# Substituting residues in a nanobody against a proteinase inhibitor from Lithospermum erythrorhizon

Target, the proteinase inhibitor: MASSCPGRGKKLWPELLGVDGKDAARMIENQNKMVDAIIVDKDDGLVQNFDCNRVWVKVDKHGIVAEVPRVG

Starting nanobody, numbered sequentially from its first residue: QVQLQESGGGLVQPGGSLRLSCTASESLSDVWKYGWYRQISGKERELVARIRFFGNQTDYSDSVKGRFTITRDNTKNTVYLQMNSLKRGDTAVYYCNAIELRTRFSYEIWGQGTQVTVSS

Folding the sequences together gives this model.
């Protein structure tokens, strides 16, 4: 039951770790036009559904990407 | 609480046109983008069109490119989706959303949805 999103472009952004969350969100949406990048606190309790149209941009208290963004 | 209200849905013949509207209950001073999504019965919600805060930068899904146009009227806090050359496959509930960036986190706002039915 892997949460595959076939044919939907780039799904993982390891290069954005440590980048400002706002900048990361812009880059993600520019590189994959089918997703929305949603900036959230890395420690926040998130909905547990999977969404092929969403990329969580999890940031620390300074607004810096703290986890590799990925589709889901 | 900010709310989005969609209107303009309804029944239309294949090849016809509709214009959807999405009005915010108050000005969204830090709106990052507006978008239209649809959910075809039995399928996942999918992006249809979006307009980013860089002004005229718009994106469309491949399935609607050339047929649908998203526009924004900031004086009315309203986003439109002009839908032309409608096909039966466009039948869906259409939702608008806005994403506002407050401090360092996104604040996502969704409408209730409006039904579009394309039927001969």
């Amino acid at each position: 039951m892997a949460s595959s999103c076939p044919g939907r472009g780039k799904k993982l952004w390891p290069e954005l770790l440590g980048v400002d969350g706002k900048d990361a969100a812009r880059m993600i949406e520019n590189q994959n036009k089918m997703v929305d990048a949603i900036i959230v606190d890395k420690d926040d309790g998130l909905v547990q559904n999977f969404d092929c149209n969403r990329v969580w941009v999890k940031v620390d208290k300074h607004g810096i990407v703290a986890e590799v963004p990925r589709v889901g | 609480q900010v709310q989005l209200q969609e209107s303009g849905g309804g029944l239309v013949q294949p090849g016809g046109s509709l214009r959807l509207s999405c009005t915010a209950s108050e000005s969204l001073s830090d709106v990052w983008k507006y978008g239209w999504y649809r959910q075809i019965s039995g399928k996942e919600r999918e992006l249809v069109a979006r307009i980013r805060f860089f002004g005229n930068q718009t994106d469309y899904s491949d399935s609607v490119k050339g047929r649908f146009t998203i526009t924004r009227d900031n004086t009315k806090n309203t986003v439109y989706l002009q839908m032309n050359s409608l096909k039966r496959g466009d039948t869906a509930v259409y939702y608008c959303n806005a994403i506002e960036l407050r401090t360092r986190f996104s604040y996502e706002i969704w409408g209730q949805g409006t039904q579009v039915t394309v039927s001969s």

All structures here are computed, and the effect of each sequence change is inferred from how a structure prediction model judges the interface; nothing was measured.

## Trial 1: R52Y/F105I

The first trial makes two substitutions in the binder: Arg52 in CDR2 becomes Tyr, and Phe105 in CDR3 becomes Ile. The model cannot place the starting design on the target with any confidence, so what the old residues touch is unknown.

The pair is predicted to boost binding by a large margin, and both substitutions are carried forward. A credible pose now appears. In it, the binder's Tyr52 hydrogen-bonds to Glu29 on a target helix, while Ile105 sits against Ile39 and Val40 on a target strand. A nonpolar side chain suits that greasy strand, but the two changes came together, so their shares cannot be separated.

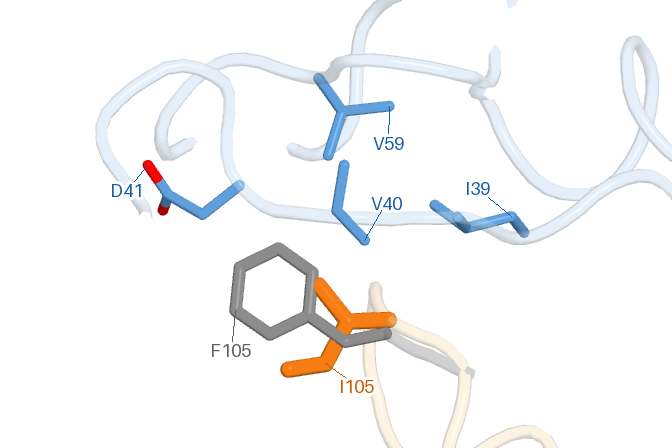
F105I in CDR3, with the old side chain in gray, the new one in orange and target residues Ile39, Val40, Asp41 and Val59 in blue. These views use one predicted model apiece and draw its polar contacts as dashes; the description keeps to bonds found in a majority of the models.

## Trial 2: T103K

Thr103 lies in CDR3, where its backbone hydrogen-bonds to the target's Lys22. The substitution puts a long, positively charged lysine there.

Predicted affinity increases, and Lys103 joins the incumbent. The contacts do not say why. Lys103 holds no steady contact with the target, and other contacts vanish too: Trp32 no longer packs on Glu29, and the salt bridges from Arg50 to Glu29 and from Arg104 to Asp41 are gone. The gain is best taken as an unexplained prediction.

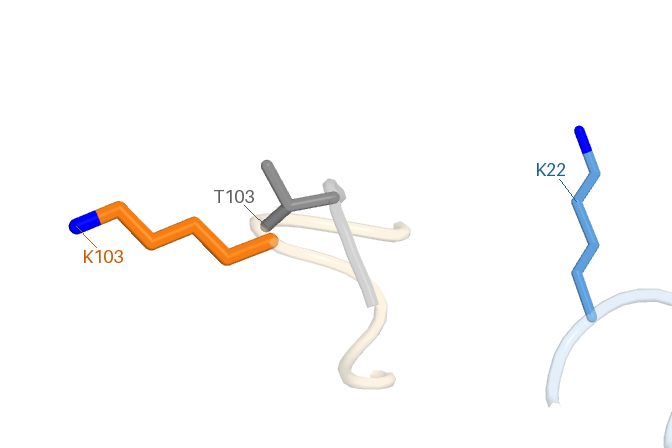
T103K in CDR3, shown with the target's Lys22.

## Trial 3: S106Y

Ser106, also in CDR3, is closely engaged with the target strand. It packs against Ile38 and Ile39, pairs backbone to backbone with Ile39, and its side chain adds a hydrogen bond to the backbone of Ile39. The substitution swaps this small polar residue for a large aromatic one.

The modelled interface deteriorates sharply, and the incumbent keeps Ser106. With Tyr106 the model finds no placement it trusts, so there are no new contacts to read. A likely reason is size: the bulky ring may not fit where serine lies close to the strand.

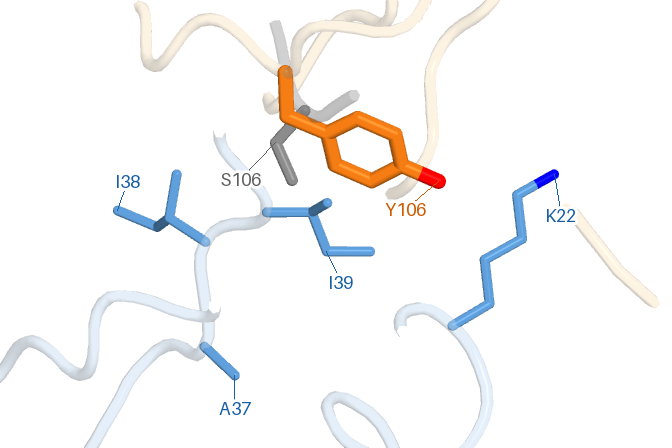
S106Y in CDR3, shown with target residues Lys22, Ala37, Ile38 and Ile39.

## Trial 4: L101R

Leu101, at the start of CDR3, rests on the target's Lys22. The substitution replaces its nonpolar side chain with a positively charged one.

The variant is less likely to bind, by the model, and Leu101 stays. Arg101 still packs on Lys22, Arg50 gains a salt bridge with Glu29, and Arg104 now leans on Lys61. These additions do not rescue the prediction, perhaps because arginine brings a positive charge up against a lysine that already carries one.

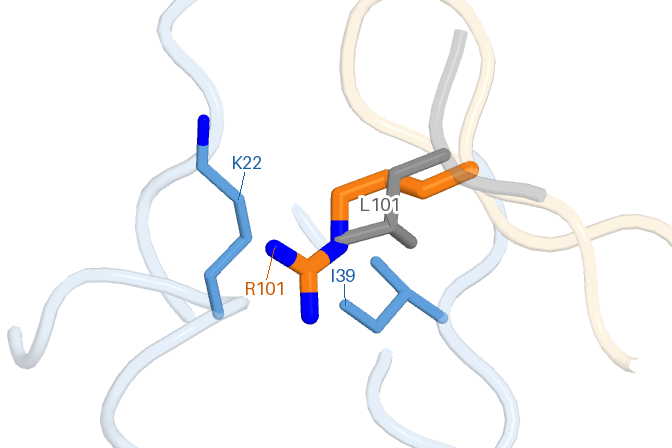
L101R in CDR3, shown with target residues Lys22 and Ile39.

## Trial 5: L101R/S106Y

Here two CDR3 substitutions from earlier trials are combined. Leu101 packs on the target's Lys22, and Ser106 holds Ile38 and Ile39 through packing and hydrogen bonds.

The combination is computed to be strongly unfavorable, and neither change is kept. No reliable pose emerges. That is in line with the separate trials, since S106Y alone brought a similarly large loss and L101R alone a plain one; nothing suggests that either compensates for the other.

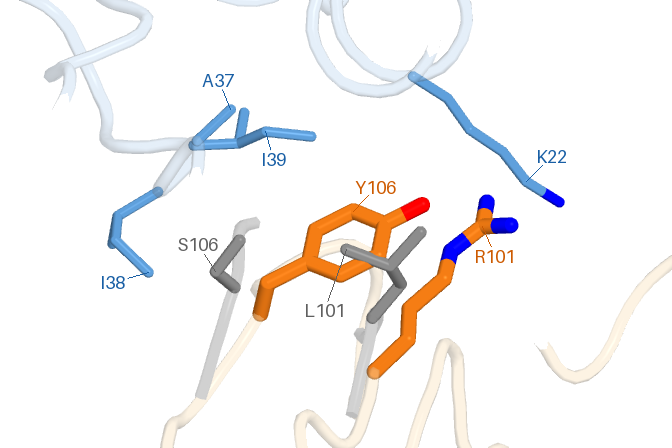
S106Y and L101R laid onto the earlier design's pose, with target residues Lys22, Ala37, Ile38 and Ile39.

## Trial 6: S106A

This substitution trims Ser106 to alanine, removing little more than the hydroxyl group. In the incumbent, that side chain hydrogen-bonds to the backbone of the target's Ile39, alongside the packing on Ile38 and Ile39 and the backbone pairing.

Predicted affinity decreases greatly, and serine remains. The model offers no dependable pose for Ala106. Alanine can neither make the side chain's hydrogen bond nor offer much surface in exchange, which may be why so small a change costs so much.

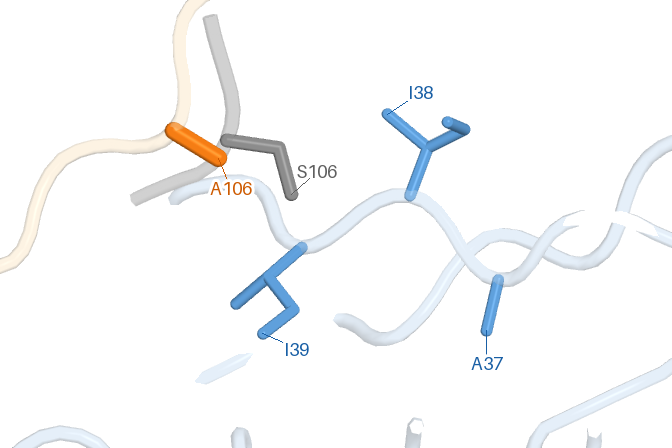
S106A laid onto the earlier design's pose, with target residues Ala37, Ile38 and Ile39.

## Trial 7: S106K

The same serine, with the same hold on Ile38 and Ile39, is now replaced by lysine, which is long, flexible and positively charged.

Again the substitution is predicted to diminish binding by a wide margin, and the incumbent is unchanged. The predicted complex loses its confident arrangement. Charge is a plausible culprit: the neighboring isoleucines are nonpolar and give a lysine's charge nothing to pair with.

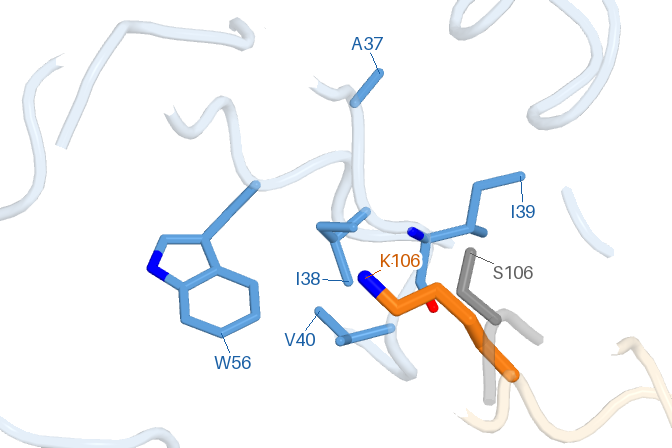
S106K laid onto the earlier design's pose, with target residues Ala37, Ile38, Ile39, Val40 and Trp56.

## Trial 8: Y52L/I105V

Two positions from the first trial are revisited. Tyr52 packs on the target's Arg26 and hydrogen-bonds to Glu29; it becomes Leu. Ile105 packs on Val40 and Asp41; it becomes the slightly smaller Val.

The modelled interface is far poorer, so Tyr52 and Ile105 stay. Leu52 only grazes Glu29, whereas Val105 keeps its packing and also reaches Ile39. Elsewhere, the binder's Lys33 and Phe54 pick up packing on Glu29 and Arg26, while Trp32 leaves Arg26. The lost tyrosine hydrogen bond is a reasonable suspect, though the pairing prevents a firm verdict.

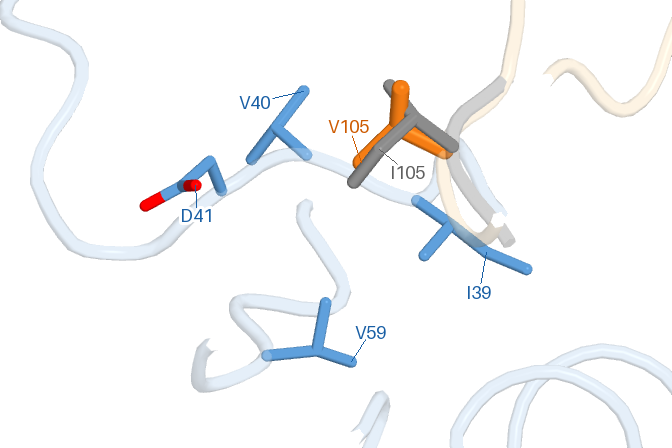
I105V in CDR3, shown with target residues Ile39, Val40, Asp41 and Val59.

## Trial 9: Y52V/E108Q

Tyr52, with its packing on Arg26 and hydrogen bond to Glu29, becomes Val. In the same variant Glu108, late in CDR3 and packed on the target's Ile38, becomes Gln, which has a similar shape but no charge.

By the model, this variant is much less likely to bind, and both original residues are retained. Val52 has no lasting contact with the target, while Gln108 still packs on Ile38. Lys33 and Arg50 gain contacts with Glu29, and Trp32 lets go of Arg26. As with leucine, valine cannot make tyrosine's side-chain hydrogen bond, but E108Q may also contribute to the loss.

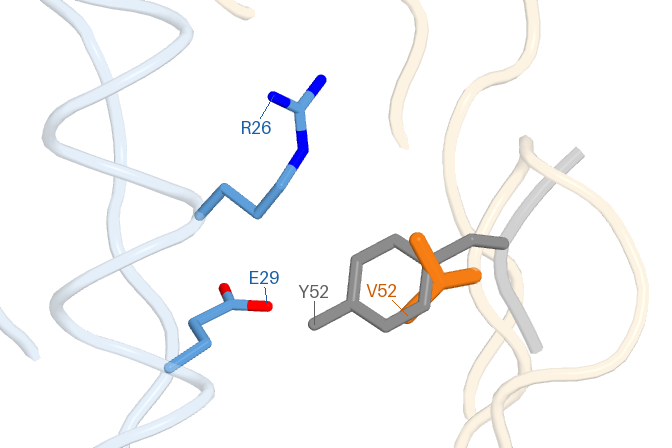
Y52V in CDR2, shown with target residues Arg26 and Glu29.

## Trial 10: R104G

Arg104 sits in CDR3 and packs on the target's His62 and Gly63. The substitution removes its entire side chain, leaving glycine.

The change is computed to be favorable, and Gly104 enters the incumbent. What it touches does not account for the gain: the contacts with His62 and Gly63 disappear, and glycine makes only a glancing approach to Ile39. The most that can be said is that the arginine's packing appears dispensable.

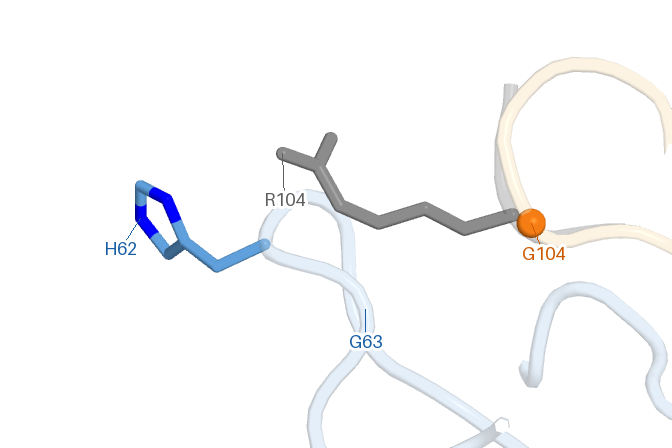
R104G in CDR3, shown with target residues His62 and Gly63.

## Trial 11: L101V

Leu101, still resting on the target's Lys22, is exchanged for valine, another nonpolar side chain but a shorter one.

Predicted affinity stays about the same, and leucine is kept. Val101 packs on Lys22 as leucine did, and Arg50 gains a salt bridge with Glu29 that brings no visible benefit. The likely reading is that an uncharged, nonpolar side chain is enough here.

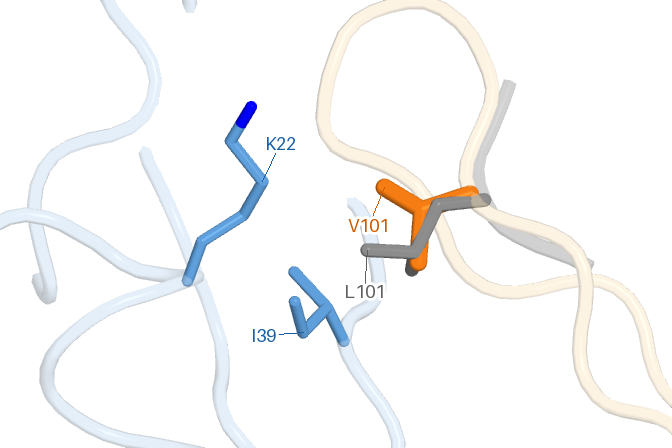
L101V in CDR3, shown with target residues Lys22 and Ile39.

## Trial 12: R50Y/S106T

Arg50 in CDR2 is a hub of the interface. Its side chain hydrogen-bonds to the backbone of the target's Glu29 and Val35, packs on Glu29 and forms a salt bridge with Asp36. It becomes Tyr, while Ser106, with its familiar hold on Ile38 and Ile39, becomes Thr.

Together the changes are predicted to diminish binding severely, and the incumbent keeps Arg50 and Ser106. No trustworthy pose survives. Tyrosine has no positive charge to offer Asp36, a probable handicap, but threonine's part cannot be told apart.

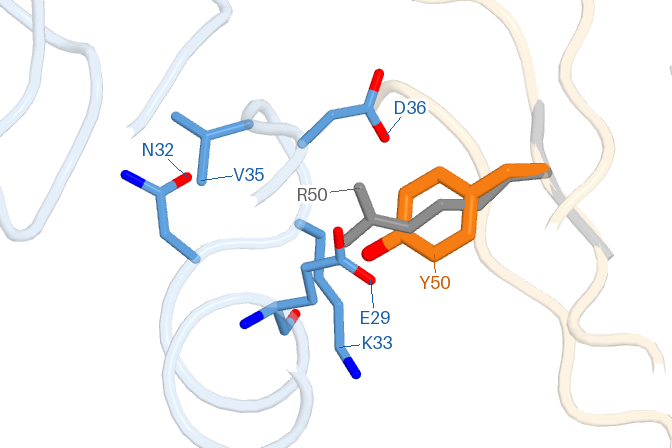
R50Y laid onto the earlier design's pose, with target residues Glu29, Asn32, Lys33, Val35 and Asp36.

## Trial 13: F54D/S106M

Phe54 in CDR2 has no steady contact with the target; it becomes Asp. Ser106, which packs on Ile38 and Ile39 and hydrogen-bonds to Ile39 through both backbone and side chain, becomes Met.

The modelled interface improves, and both substitutions are carried forward. Met106 keeps the packing and the backbone pairing but gives up the side-chain hydrogen bond. Asp54 just brushes Arg26, and Trp32 shifts its packing from Ala25 to Lys22. Methionine's long nonpolar side chain may suit the isoleucines well enough to offset the lost bond, though Asp54 could share the credit.

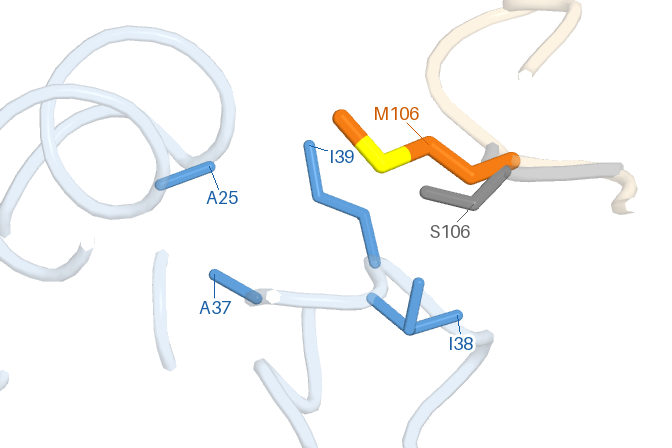
S106M in CDR3, shown with target residues Ala25, Ala37, Ile38 and Ile39.

## Trial 14: R50S/L101I

Arg50, with its bonds to Glu29, Val35 and Asp36, becomes the short, uncharged Ser. Leu101, packed on Lys22, becomes Ile.

The variant is computed to be unfavorable, and neither substitution is adopted. Ser50 makes no steady contact with the target, whereas Ile101 packs on Lys22 just as leucine did. The loss of arginine's charge and reach is the likelier cause, although the two changes were not tested separately.

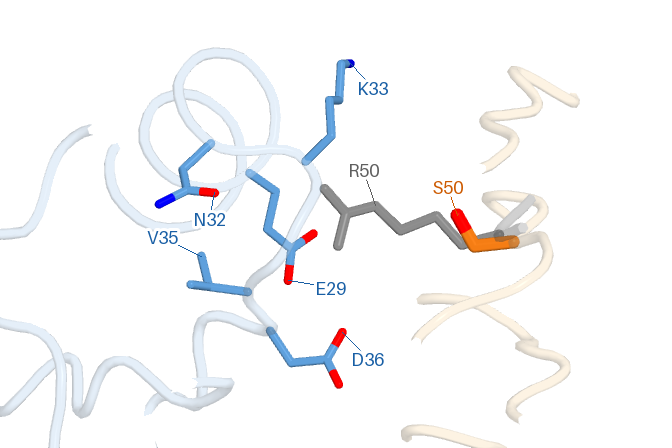
R50S in CDR2, shown with target residues Glu29, Asn32, Lys33, Val35 and Asp36.

## Trial 15: K33L/I105V

The binder's Lys33, in CDR1, forms salt bridges with the target's Glu29 and Asp36. It becomes Leu, which is nonpolar. Ile105, packed on Val40 and Asp41, becomes Val.

Predicted affinity falls steeply, and the incumbent stands. The model no longer commits to a pose. Leucine cannot form salt bridges with two acidic residues, which plausibly hurts, but I105V came along and its share is unknown.

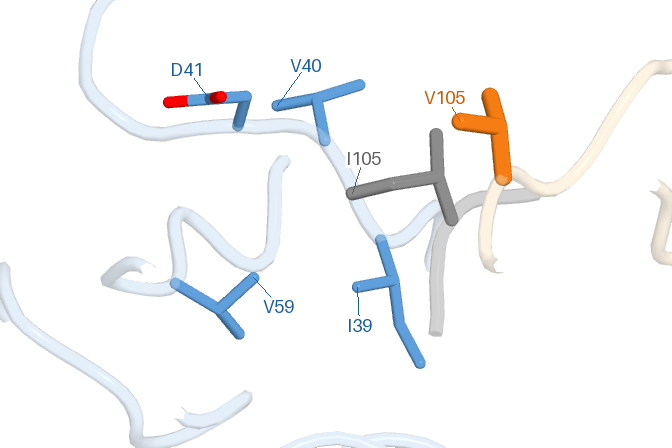
I105V laid onto the earlier design's pose, with target residues Ile39, Val40, Asp41 and Val59.

## Trial 16: Q57M/M106Y

Gln57 in CDR2 hydrogen-bonds to the target's Arg26 and Asn30; it becomes Met. Met106, packed on Ile38 and Ile39 and paired with Ile39 through its backbone, becomes Tyr.

The pair is much less likely to bind, by the model, so Gln57 and Met106 remain. Once more, no pose earns confidence. Tyrosine at 106 also failed when tried alone in place of serine, so its bulk is a fair suspect; losing glutamine's polar group may add to the damage.

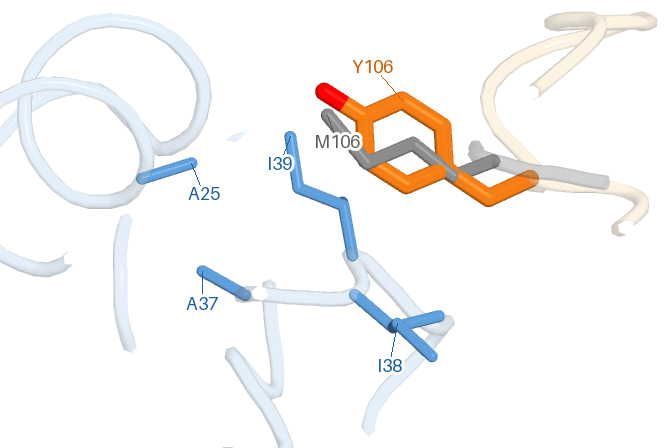
M106Y in CDR3, shown with target residues Ala25, Ala37, Ile38 and Ile39.

## The final design

The best design overall is the incumbent from trial 13. It carries R52Y, F54D, T103K, R104G, F105I and S106M, and is predicted to bind far better than the starting nanobody.

Final nanobody: QVQLQESGGGLVQPGGSLRLSCTASESLSDVWKYGWYRQISGKERELVARIYFDGNQTDYSDSVKGRFTITRDNTKNTVYLQMNSLKRGDTAVYYCNAIELRKGIMYEIWGQGTQVTVSS

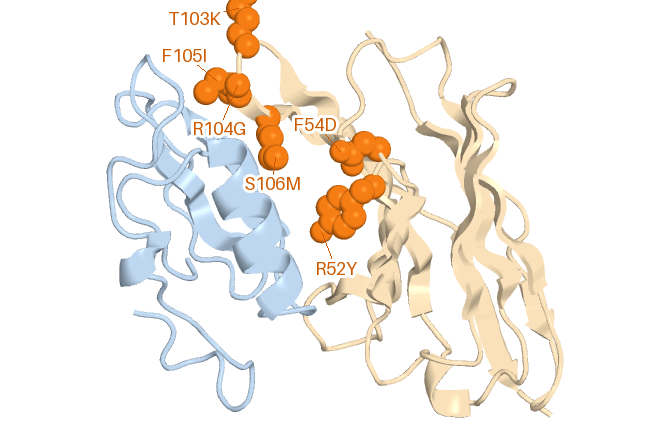
The whole final complex, with the target in pale blue, the binder in pale orange and the side chains that differ from the start as orange spheres.

## What this target wants from a binder

The predictions favor a binder that answers two different surfaces. The first is polar and largely acidic, centered on the target's Glu29 and Asp36. Here positive charge at binder positions 33 and 50 fits well, as Lys33 and Arg50 show, and Tyr52 and Gln57 add hydrogen bonds. Every variant that replaced one of these four residues lost predicted affinity, but each included a second substitution, so the individual costs remain uncertain.

The second surface is the nonpolar strand around Ile38, Ile39 and Val40. Position 106 is the most exacting: alanine, lysine and tyrosine each failed there alone, while serine and methionine were both accommodated. A side chain there should make good contact with the isoleucines without adding charge or a bulky ring. Isoleucine suits position 105; valine appeared only in losing pairs, so it is not excluded.

Position 101, against the target's Lys22, favors a nonpolar side chain. Leucine and valine are predicted to be nearly equal, and arginine is best avoided.

Lys103 and Gly104 are favored for reasons the contacts do not reveal, and Asp54 has been seen only alongside Met106. The binder's Glu44, lying near the target's Asp51 with the same charge, is an untested spot where removing the negative charge might help.